The target was a GrpB family protein from the Patescibacteria group. Its binding site lay mainly along one helix, where nonpolar and charged side chains mingled, and extended over the adjoining loop and strand.

Target sequence: MKKVTFITSEELRPLVTRVFGEEVLRIAKLVPTAEVSHVGATSIPGSLTSGDLDISINVSQKEFPLTVQALQKLYHQNHPEMWTDEFALFHKKDHPLIPISIIVSVKGSRFDEHVQQRDLLRNNRELLEEYNSLKRSFEGKTLEEYSAAKREMFGPNGDSAFLKKYKSLL

Starting minibinder, 86 residues: GALDIVFSFIEDLRVAGGDKDKRQDAYEDFLAALKGEDKSADEAESANIQFIKAIIKNYFAFVQGFDDLDDLKTMLDIMEKFFDKQ

This is the structural model for those sequences.
């Protein structure tokens, strides 16, 4: 079983900058109206990361079906059993430099929270350190255990009890 | 043409360097230049201008998220190479 380890987001910054910059251009060429954002741990200074690049793609409801169809030219389907008419996931785990996760969501839907989650963690040091402590508690555990904990925290509805508690303090 | 405006924008960003206010000024000048080019464009060129504008909008939002000059150079080299192939 593969074990999860964490490094700082700063350690991956040059690599992530290059890969995200290239992927933004590839996505924008296929779906020029999409709002593409760098999200997840590698987008947050001081965050611990397991080494994935997370990309958010935001589109209108009208554009969503064609966007999902177009993105299959670049990326593999991820958890298609969880998809809705407002939410889809893709991956490129075989990227030569870094595994990529893609989150596609309809603007304004309950799935459209990854940029807000990023910004909350960028602006709340105590919350970030608490999340980092949670990540450290999974050091050396399986990727399955860590992924399950992440899904409970950041599930398809976009909010966890953990993040809801800290959002309520705003 | 529109590509000349793109390459002028890339150069303006290289000159601006780490100065995010100057990067923003360059982006606004780029949008104004494209708007001017669009006024005299036929339908095919106008569609190409809108395509270029949309691509650069996403990429520039990313550029503004980084302070490091080596990161900026990397991002500008990637953008330049992309548009050289257009």
């Amino acid at each position: 079983m593969k074990k999860v380890t964490f490094i700082t987001s700063e350690e991956l910054r040059p690599l992530v900058t290059r890969v995200f910059g290239e992927e933004v251009l590839r996505i924008a060429k296929l779906v020029p109206t999409a709002e593409v954002s760098h999200v997840g741990a590698t987008s947050i200074p001081g965050s611990l990361t397991s080494g994935d690049l997370d990309i958010s793609i935001n589109v209108s409801q009208k554009e969503f079906p064609l966007t999902v169809q177009a993105l299959q030219k670049l990326y593999h389907q991820n958890h298609p059993e969880m998809w809705t008419d407002e939410f889809a996931l893709f991956h490129k785990k075989d990227h030569p430099l870094i595994p990529i996760s893609i989150i596609v969501s309809v603007k304004g839907s309950r799935f459209d929270e990854h940029v807000q989650q990023r910004d909350l963690l960028r602006n709340n040091r105590e919350l970030l350190e608490e999340y980092n402590s949670l990540k450290r508690s999974f050091e050396g555990k399986t990727l399955e255990e860590y992924s399950a904990a992440k899904r409970e925290m950041f599930g398809p509805n976009g909010d966890s009890a953990f993040l809801k508690k800290y959002k309520s303090l705003l | 043409g529109a590509l000349d405006i793109v390459f002028s924008f890339i150069e303006d960003l290289r000159v601006a360097g780490g100065d995010k206010d100057k990067r923003q000024d360059a982006y606004e000048d780029f949008l104004a230049a494209l708007k001017g080019e669009d006024k005299s464009a036929d339908e095919a060129e106008s569609a190409n201008i809108q395509f270029i504008k949309a691509i650069i909008k996403n990429y520039f939002a990313f550029v503004q998220g980084f302070d490091d000059l080596d990161d900026l150079k990397t991002m500008l080299d990637i953008m330049e190479k992309f548009f050289d192939k257009q």

Binder helix 3 lay against the target from F20 to V36, while helix 4 followed the target helix from R13 to K29. Each step was made from, and compared with, the best design so far, termed the incumbent. All structures and effects on binding were computed rather than measured.

The first step was G65->E, and with it included the binder was predicted to outbind the starting design. The glycine, in helix 3, had made no lasting contact, whereas the glutamate formed salt bridges with target R118 and R122. Pairing an acid with this basic patch probably accounted for the gain, and the variant became the incumbent.

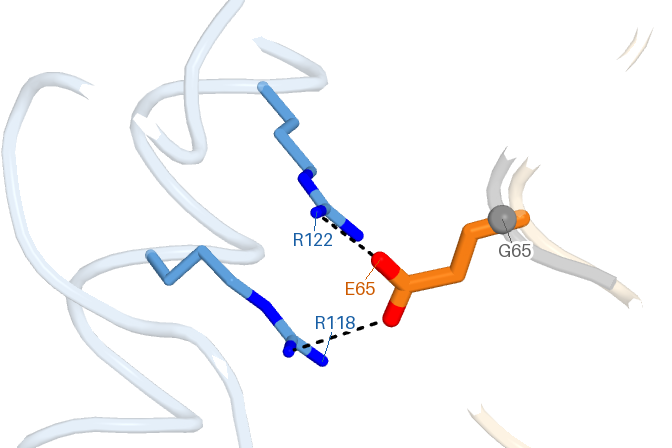
G65->E beside target R118 and R122, with the old side chain gray, the new one orange and target residues blue. The close-ups each come from a single predicted structure, whose polar contacts are dashed; the text goes by what most predictions agree on, which may be fewer bonds.

In the I78->A variant, the modelled interaction was greatly weakened. The isoleucine in helix 4 had rested against target R18, G21 and E22, but alanine only grazed target L25. A methyl group was presumably too short to fill the space over the target's glycine.

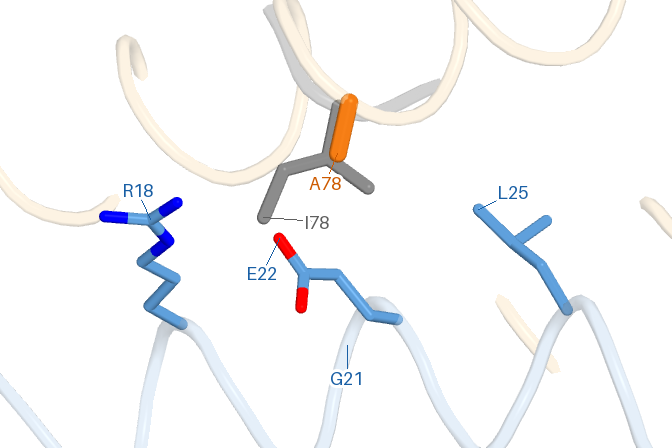
I78->A with target R18, G21, E22 and L25.

In a word, the predicted effect of F82->W was neutral. Either ring lay against target L25 and K29, so the larger one apparently found nothing more to cover from helix 4. The incumbent kept F82.

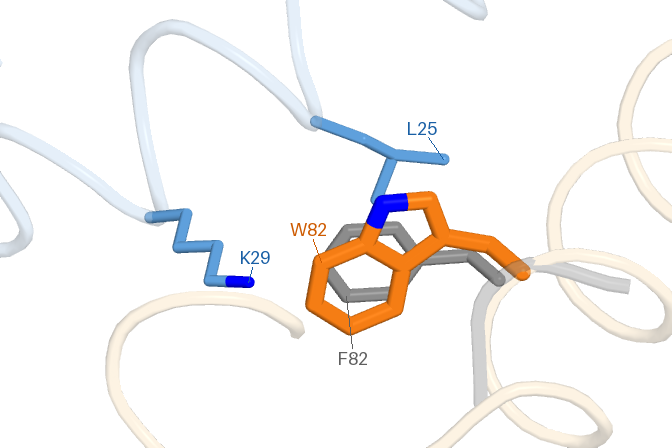
F82->W with target L25 and K29.

The N58->F variant, set against the incumbent, was predicted to be a far weaker binder. From helix 3, the asparagine had touched target V36 and hydrogen-bonded to the backbone of A34 and V36. Phenylalanine leaned on target A34 and E35, but its ring could not supply those bonds, the likely cause of the loss.

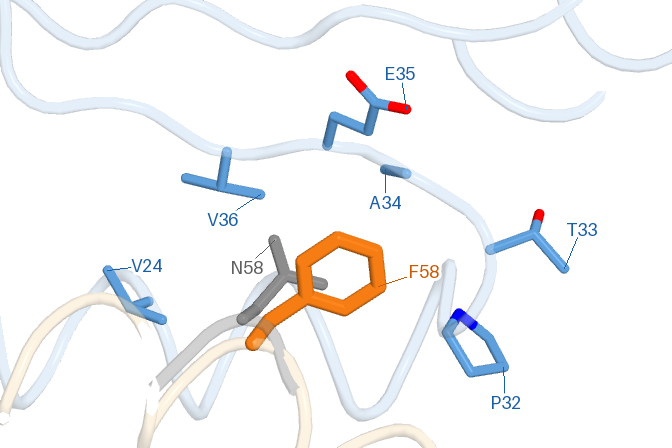
N58->F with target V24 and P32 through V36.

Carrying E65->L, the binder was expected to engage the target much less readily. Leucine had no charge to offer target R118 and R122, and the variant could not be placed reliably, leaving its new contacts unknown.

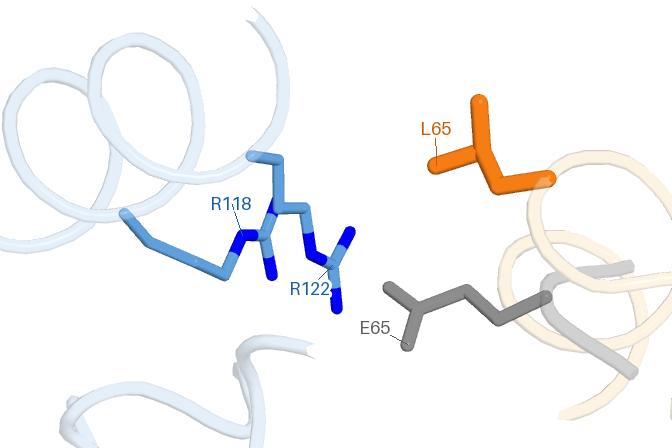
E65->L laid onto the earlier design's pose, near target R118 and R122.

With A54->I included, the binder was predicted to fall far short of the incumbent. This helix 3 position still touched target P32, but binder N58 lost its packing against target V36. The branched side chain may have crowded a close approach to the loop.

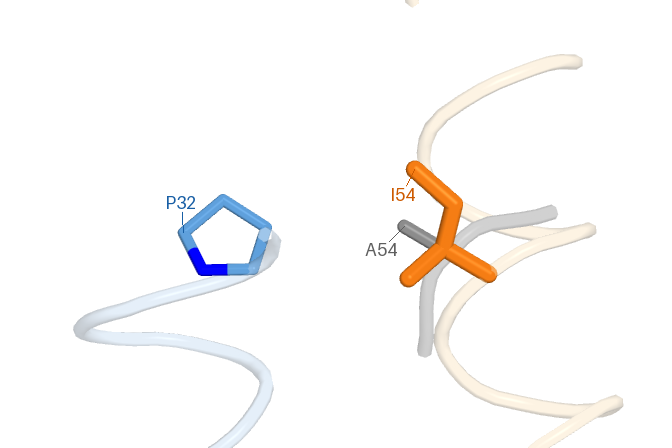
A54->I with target P32.

In the I78->N variant, the computed interaction was much weaker. Asparagine merely brushed target R18, E22 and L25, and binder M75 lost contact with target G21, as it had with alanine. Together, the substitutions suggested that position 78 needed nonpolar bulk.

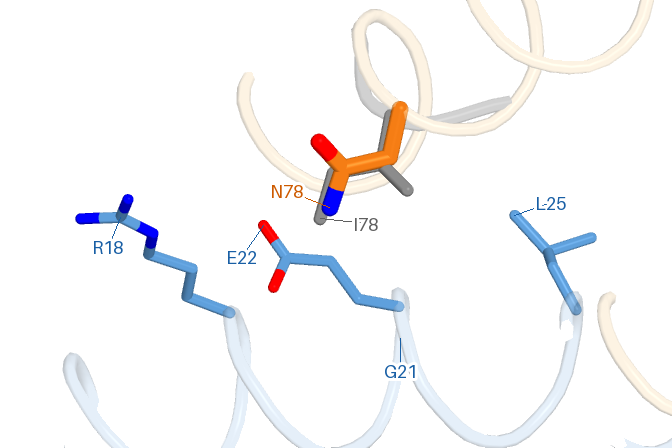
I78->N with target R18, G21, E22 and L25.

Put briefly, the prediction for A54->I combined with M79->F was far worse. I54 again met target P32 while binder N58 lost its packing on target V36; position 79, in helix 4, scarcely reached target L25 with either side chain. Since A54->I alone had fared similarly, it could have explained the loss, and the effect of M79->F remained unresolved.

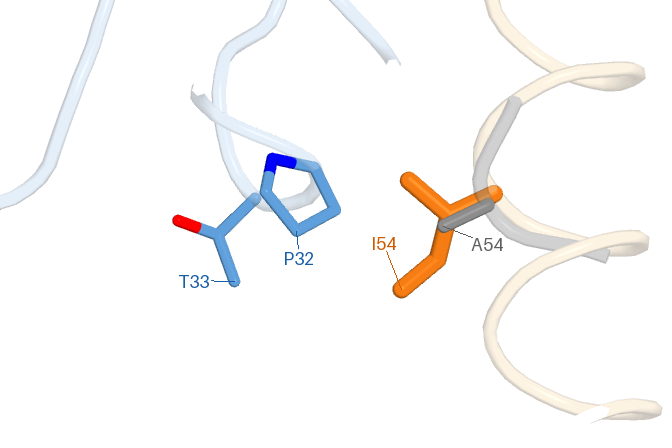
A54->I in the double variant, with target P32 and T33.

Set against the incumbent, the E65->R variant was a far weaker binder in the prediction. No dependable bound arrangement emerged. Replacing the acidic partner of target R118 and R122 with another positive charge plausibly turned attraction into repulsion.

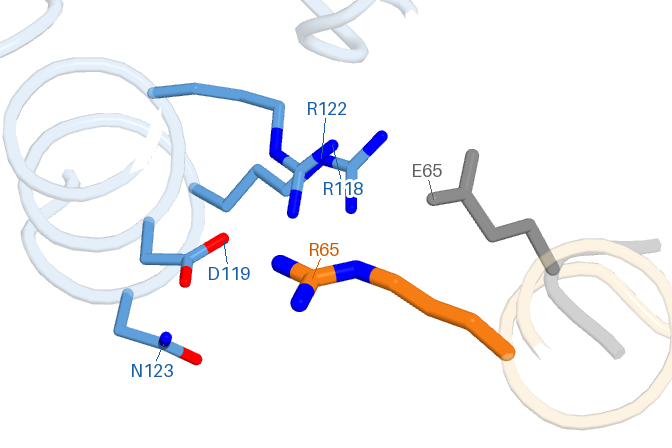
E65->R laid onto the earlier design's pose, near target R118, D119, R122 and N123.

Bearing D71->W, the design was predicted to bind much less readily. The aspartate in helix 4 had formed a salt bridge with target R13, whereas the tryptophan variant's placement was uncertain. Lost charge, added bulk or both could have been responsible.

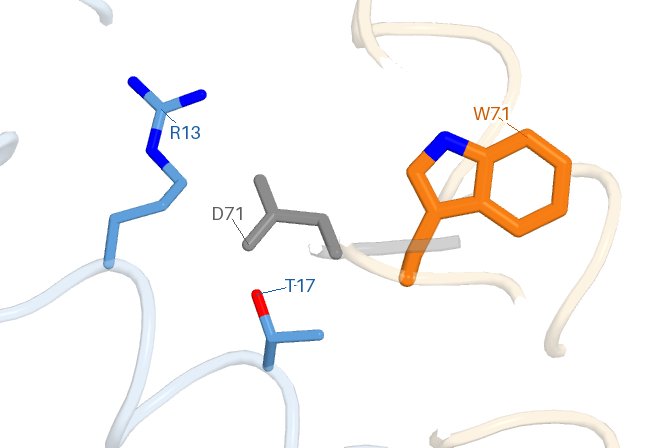
D71->W with target R13 and T17.

Once F51->L was included, the binder was predicted to outbind the incumbent. Like phenylalanine, leucine in helix 3 lay against target K29 and P32. Elsewhere, binder N58 gained contact with target A28 and binder F62 with target T17, while binder T74 and M75 lost target R18 and G21, respectively. The smaller side chain may have let the helices settle differently, though the contacts gave no clear explanation. L51 was carried forward alongside E65.

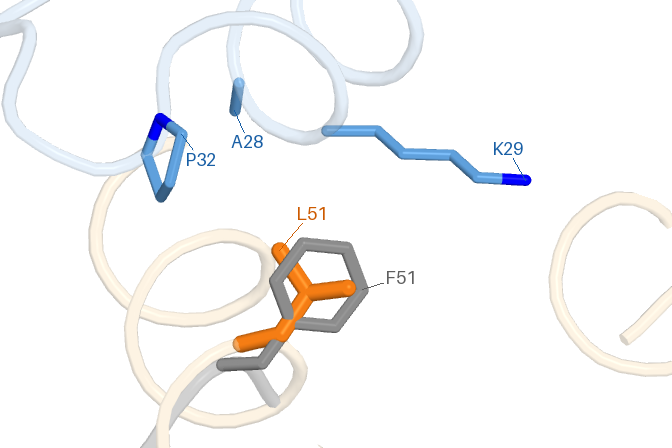
F51->L with target A28, K29 and P32.

In the E37->D variant, the modelled interaction was essentially preserved. Neither acid at this helix 2 position made a sustained contact with the target, which probably explained the indifference. The substitution was not retained.

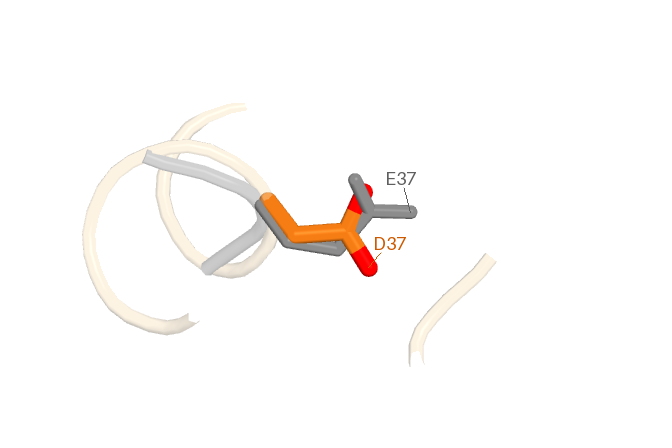
E37->D, with no target residue close enough to be drawn.

For E65->L, now made in the incumbent carrying L51, the prediction was again far worse. Leucine touched target R122, but the salt bridges were gone and the binder shifted. Binder L51 moved from target K29 and P32 to L25 and A28, and binder A54 left target P32. The glutamate therefore seemed to help hold helix 3 in register.

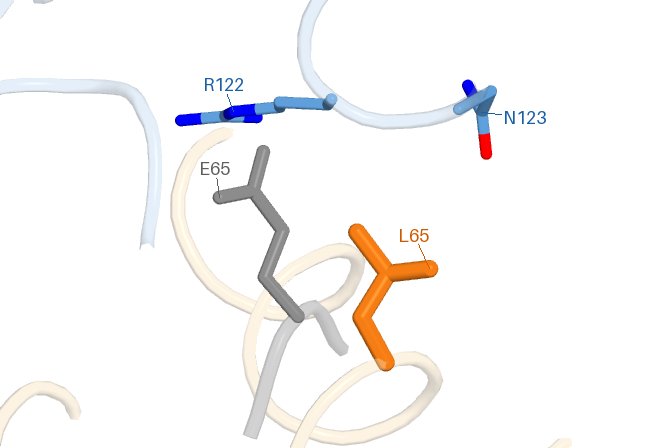
E65->L with the old binder laid onto the new pose, near target R122 and N123.

The I55->D variant, compared with the incumbent, was computed to be a much weaker binder. The isoleucine in helix 3 had covered target A28 and K29, and no trustworthy placement was obtained with aspartate. Burying a carboxylate there was probably costly despite the nearby lysine.

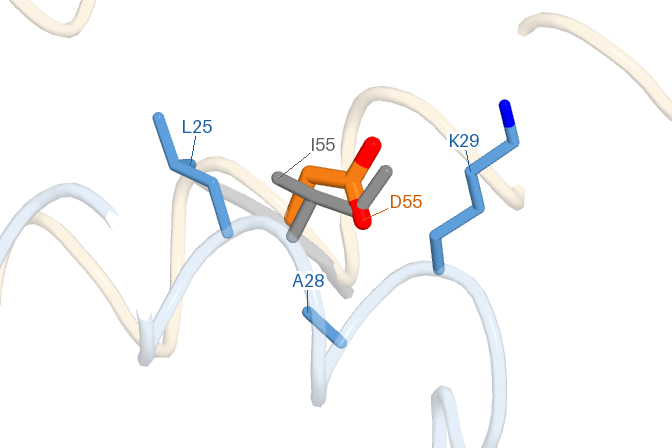
I55->D with target L25, A28 and K29.

Given both I56->V and Y59->A in helix 3, the binder was expected to engage the target more readily. Position 56 made no persistent target contact before or after. The tyrosine had lain across target G21, V24 and L25, whereas alanine hardly reached L25. Meanwhile, binder I55 gained target L25, and binder D71 gained packing and a hydrogen bond with target T17, which binder M75 relinquished. Removing the ring may have allowed a closer fit, but neither substitution was tested alone. Both passed into the new incumbent.

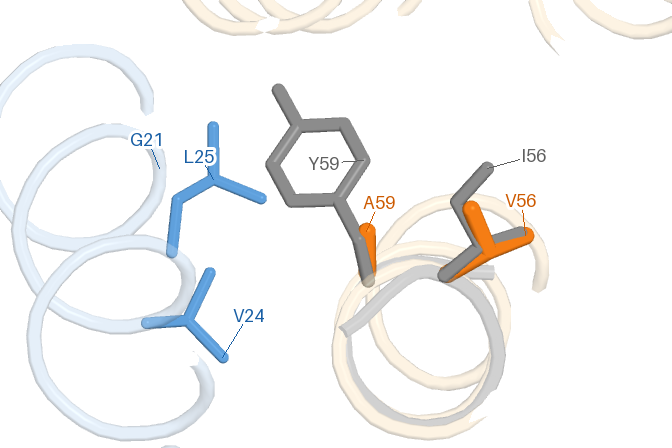
Y59->A and I56->V with target G21, V24 and L25.

With N58->Y and F82->I included, the binder was predicted to underperform the incumbent by a wide margin. N58 had bonded to the backbone of target A34 and V36, and F82 had covered target L25 and K29; the variant could not be positioned with confidence. The earlier phenylalanine result cast suspicion on the ring at 58, although a cost from F82->I could not be excluded.

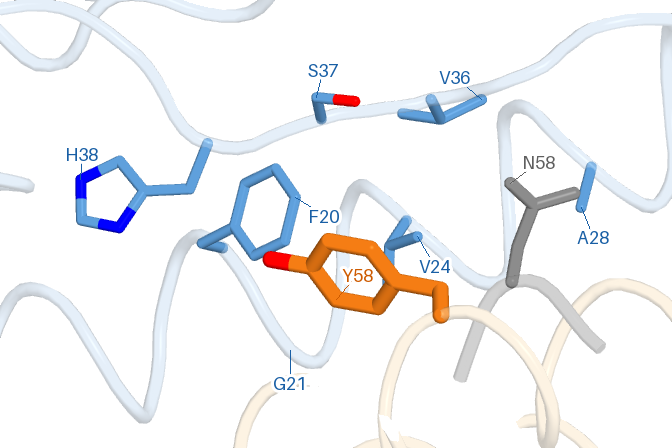
N58->Y laid onto the earlier design's pose, near target residues including V24, A28 and V36.

In the variant combining L51->I and F82->Y, the predicted interaction was about the same. Isoleucine only skimmed target K29 and P32, tyrosine kept target L25 but lost K29, and binder Q86 lost its hydrogen bond to that lysine. The thinner contacts did not explain the unchanged outcome, and the incumbent stood.

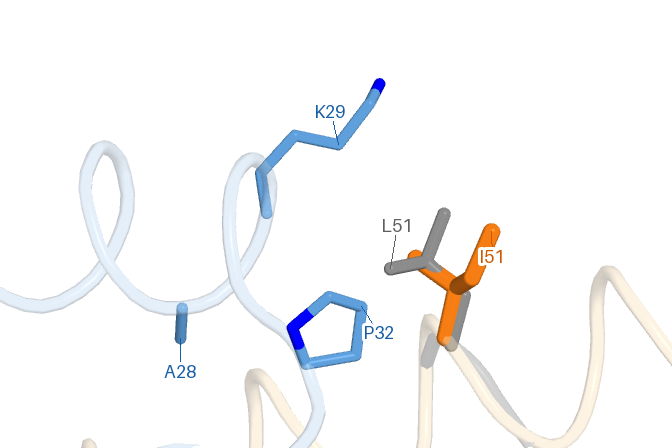
L51->I in the double variant, with target A28, K29 and P32.

In short, the computed outcome of D71->V was far worse. Valine could provide neither the salt bridge to target R13 nor the side-chain hydrogen bond to target T17, and the bound arrangement was left uncertain. Because a small nonpolar residue had now fared poorly as well as a large one, loss of the carboxylate seemed a better explanation than bulk alone.

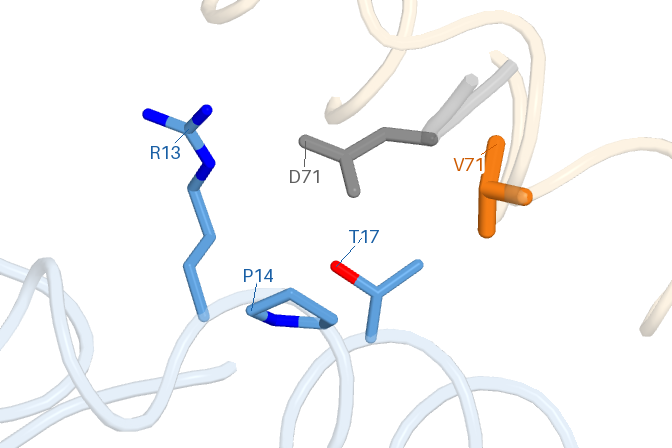
D71->V laid onto the earlier design's pose, near target R13, P14 and T17.

The best design overall carried F51->L, I56->V, Y59->A and G65->E. It was predicted to bind far better than the starting design, and its interface was modelled with confidence.

Its sequence was: GALDIVFSFIEDLRVAGGDKDKRQDAYEDFLAALKGEDKSADEAESANIQLIKAIVKNAFAFVQEFDDLDDLKTMLDIMEKFFDKQ

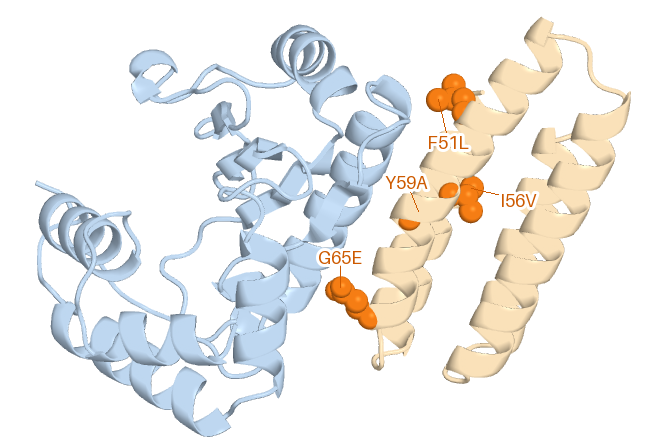
The whole final complex, with the target pale blue, the binder pale orange and side chains that differ from the start as orange spheres.

The predictions favored a binder with a nonpolar center flanked by acids: E65 facing target R118 and R122, and D71 facing target R13 and T17. Binder D68 also paired with R13 in the final model, though it was never varied. At the target's strand, they favored N58, whose amide could bond to the backbone of A34 and V36. Along the target helix, they favored substantial nonpolar side chains at binder I55 and I78, and accepted several aromatic residues at 82. Elsewhere, less bulk was preferred: leucine over phenylalanine at 51, alanine at 54 against target P32, and alanine at 59 when accompanied by V56. They argued against nonpolar or basic residues at 65, nonpolar residues at 71, an aromatic ring at 58, branched bulk at 54, an acid at 55, and small or polar side chains at 78.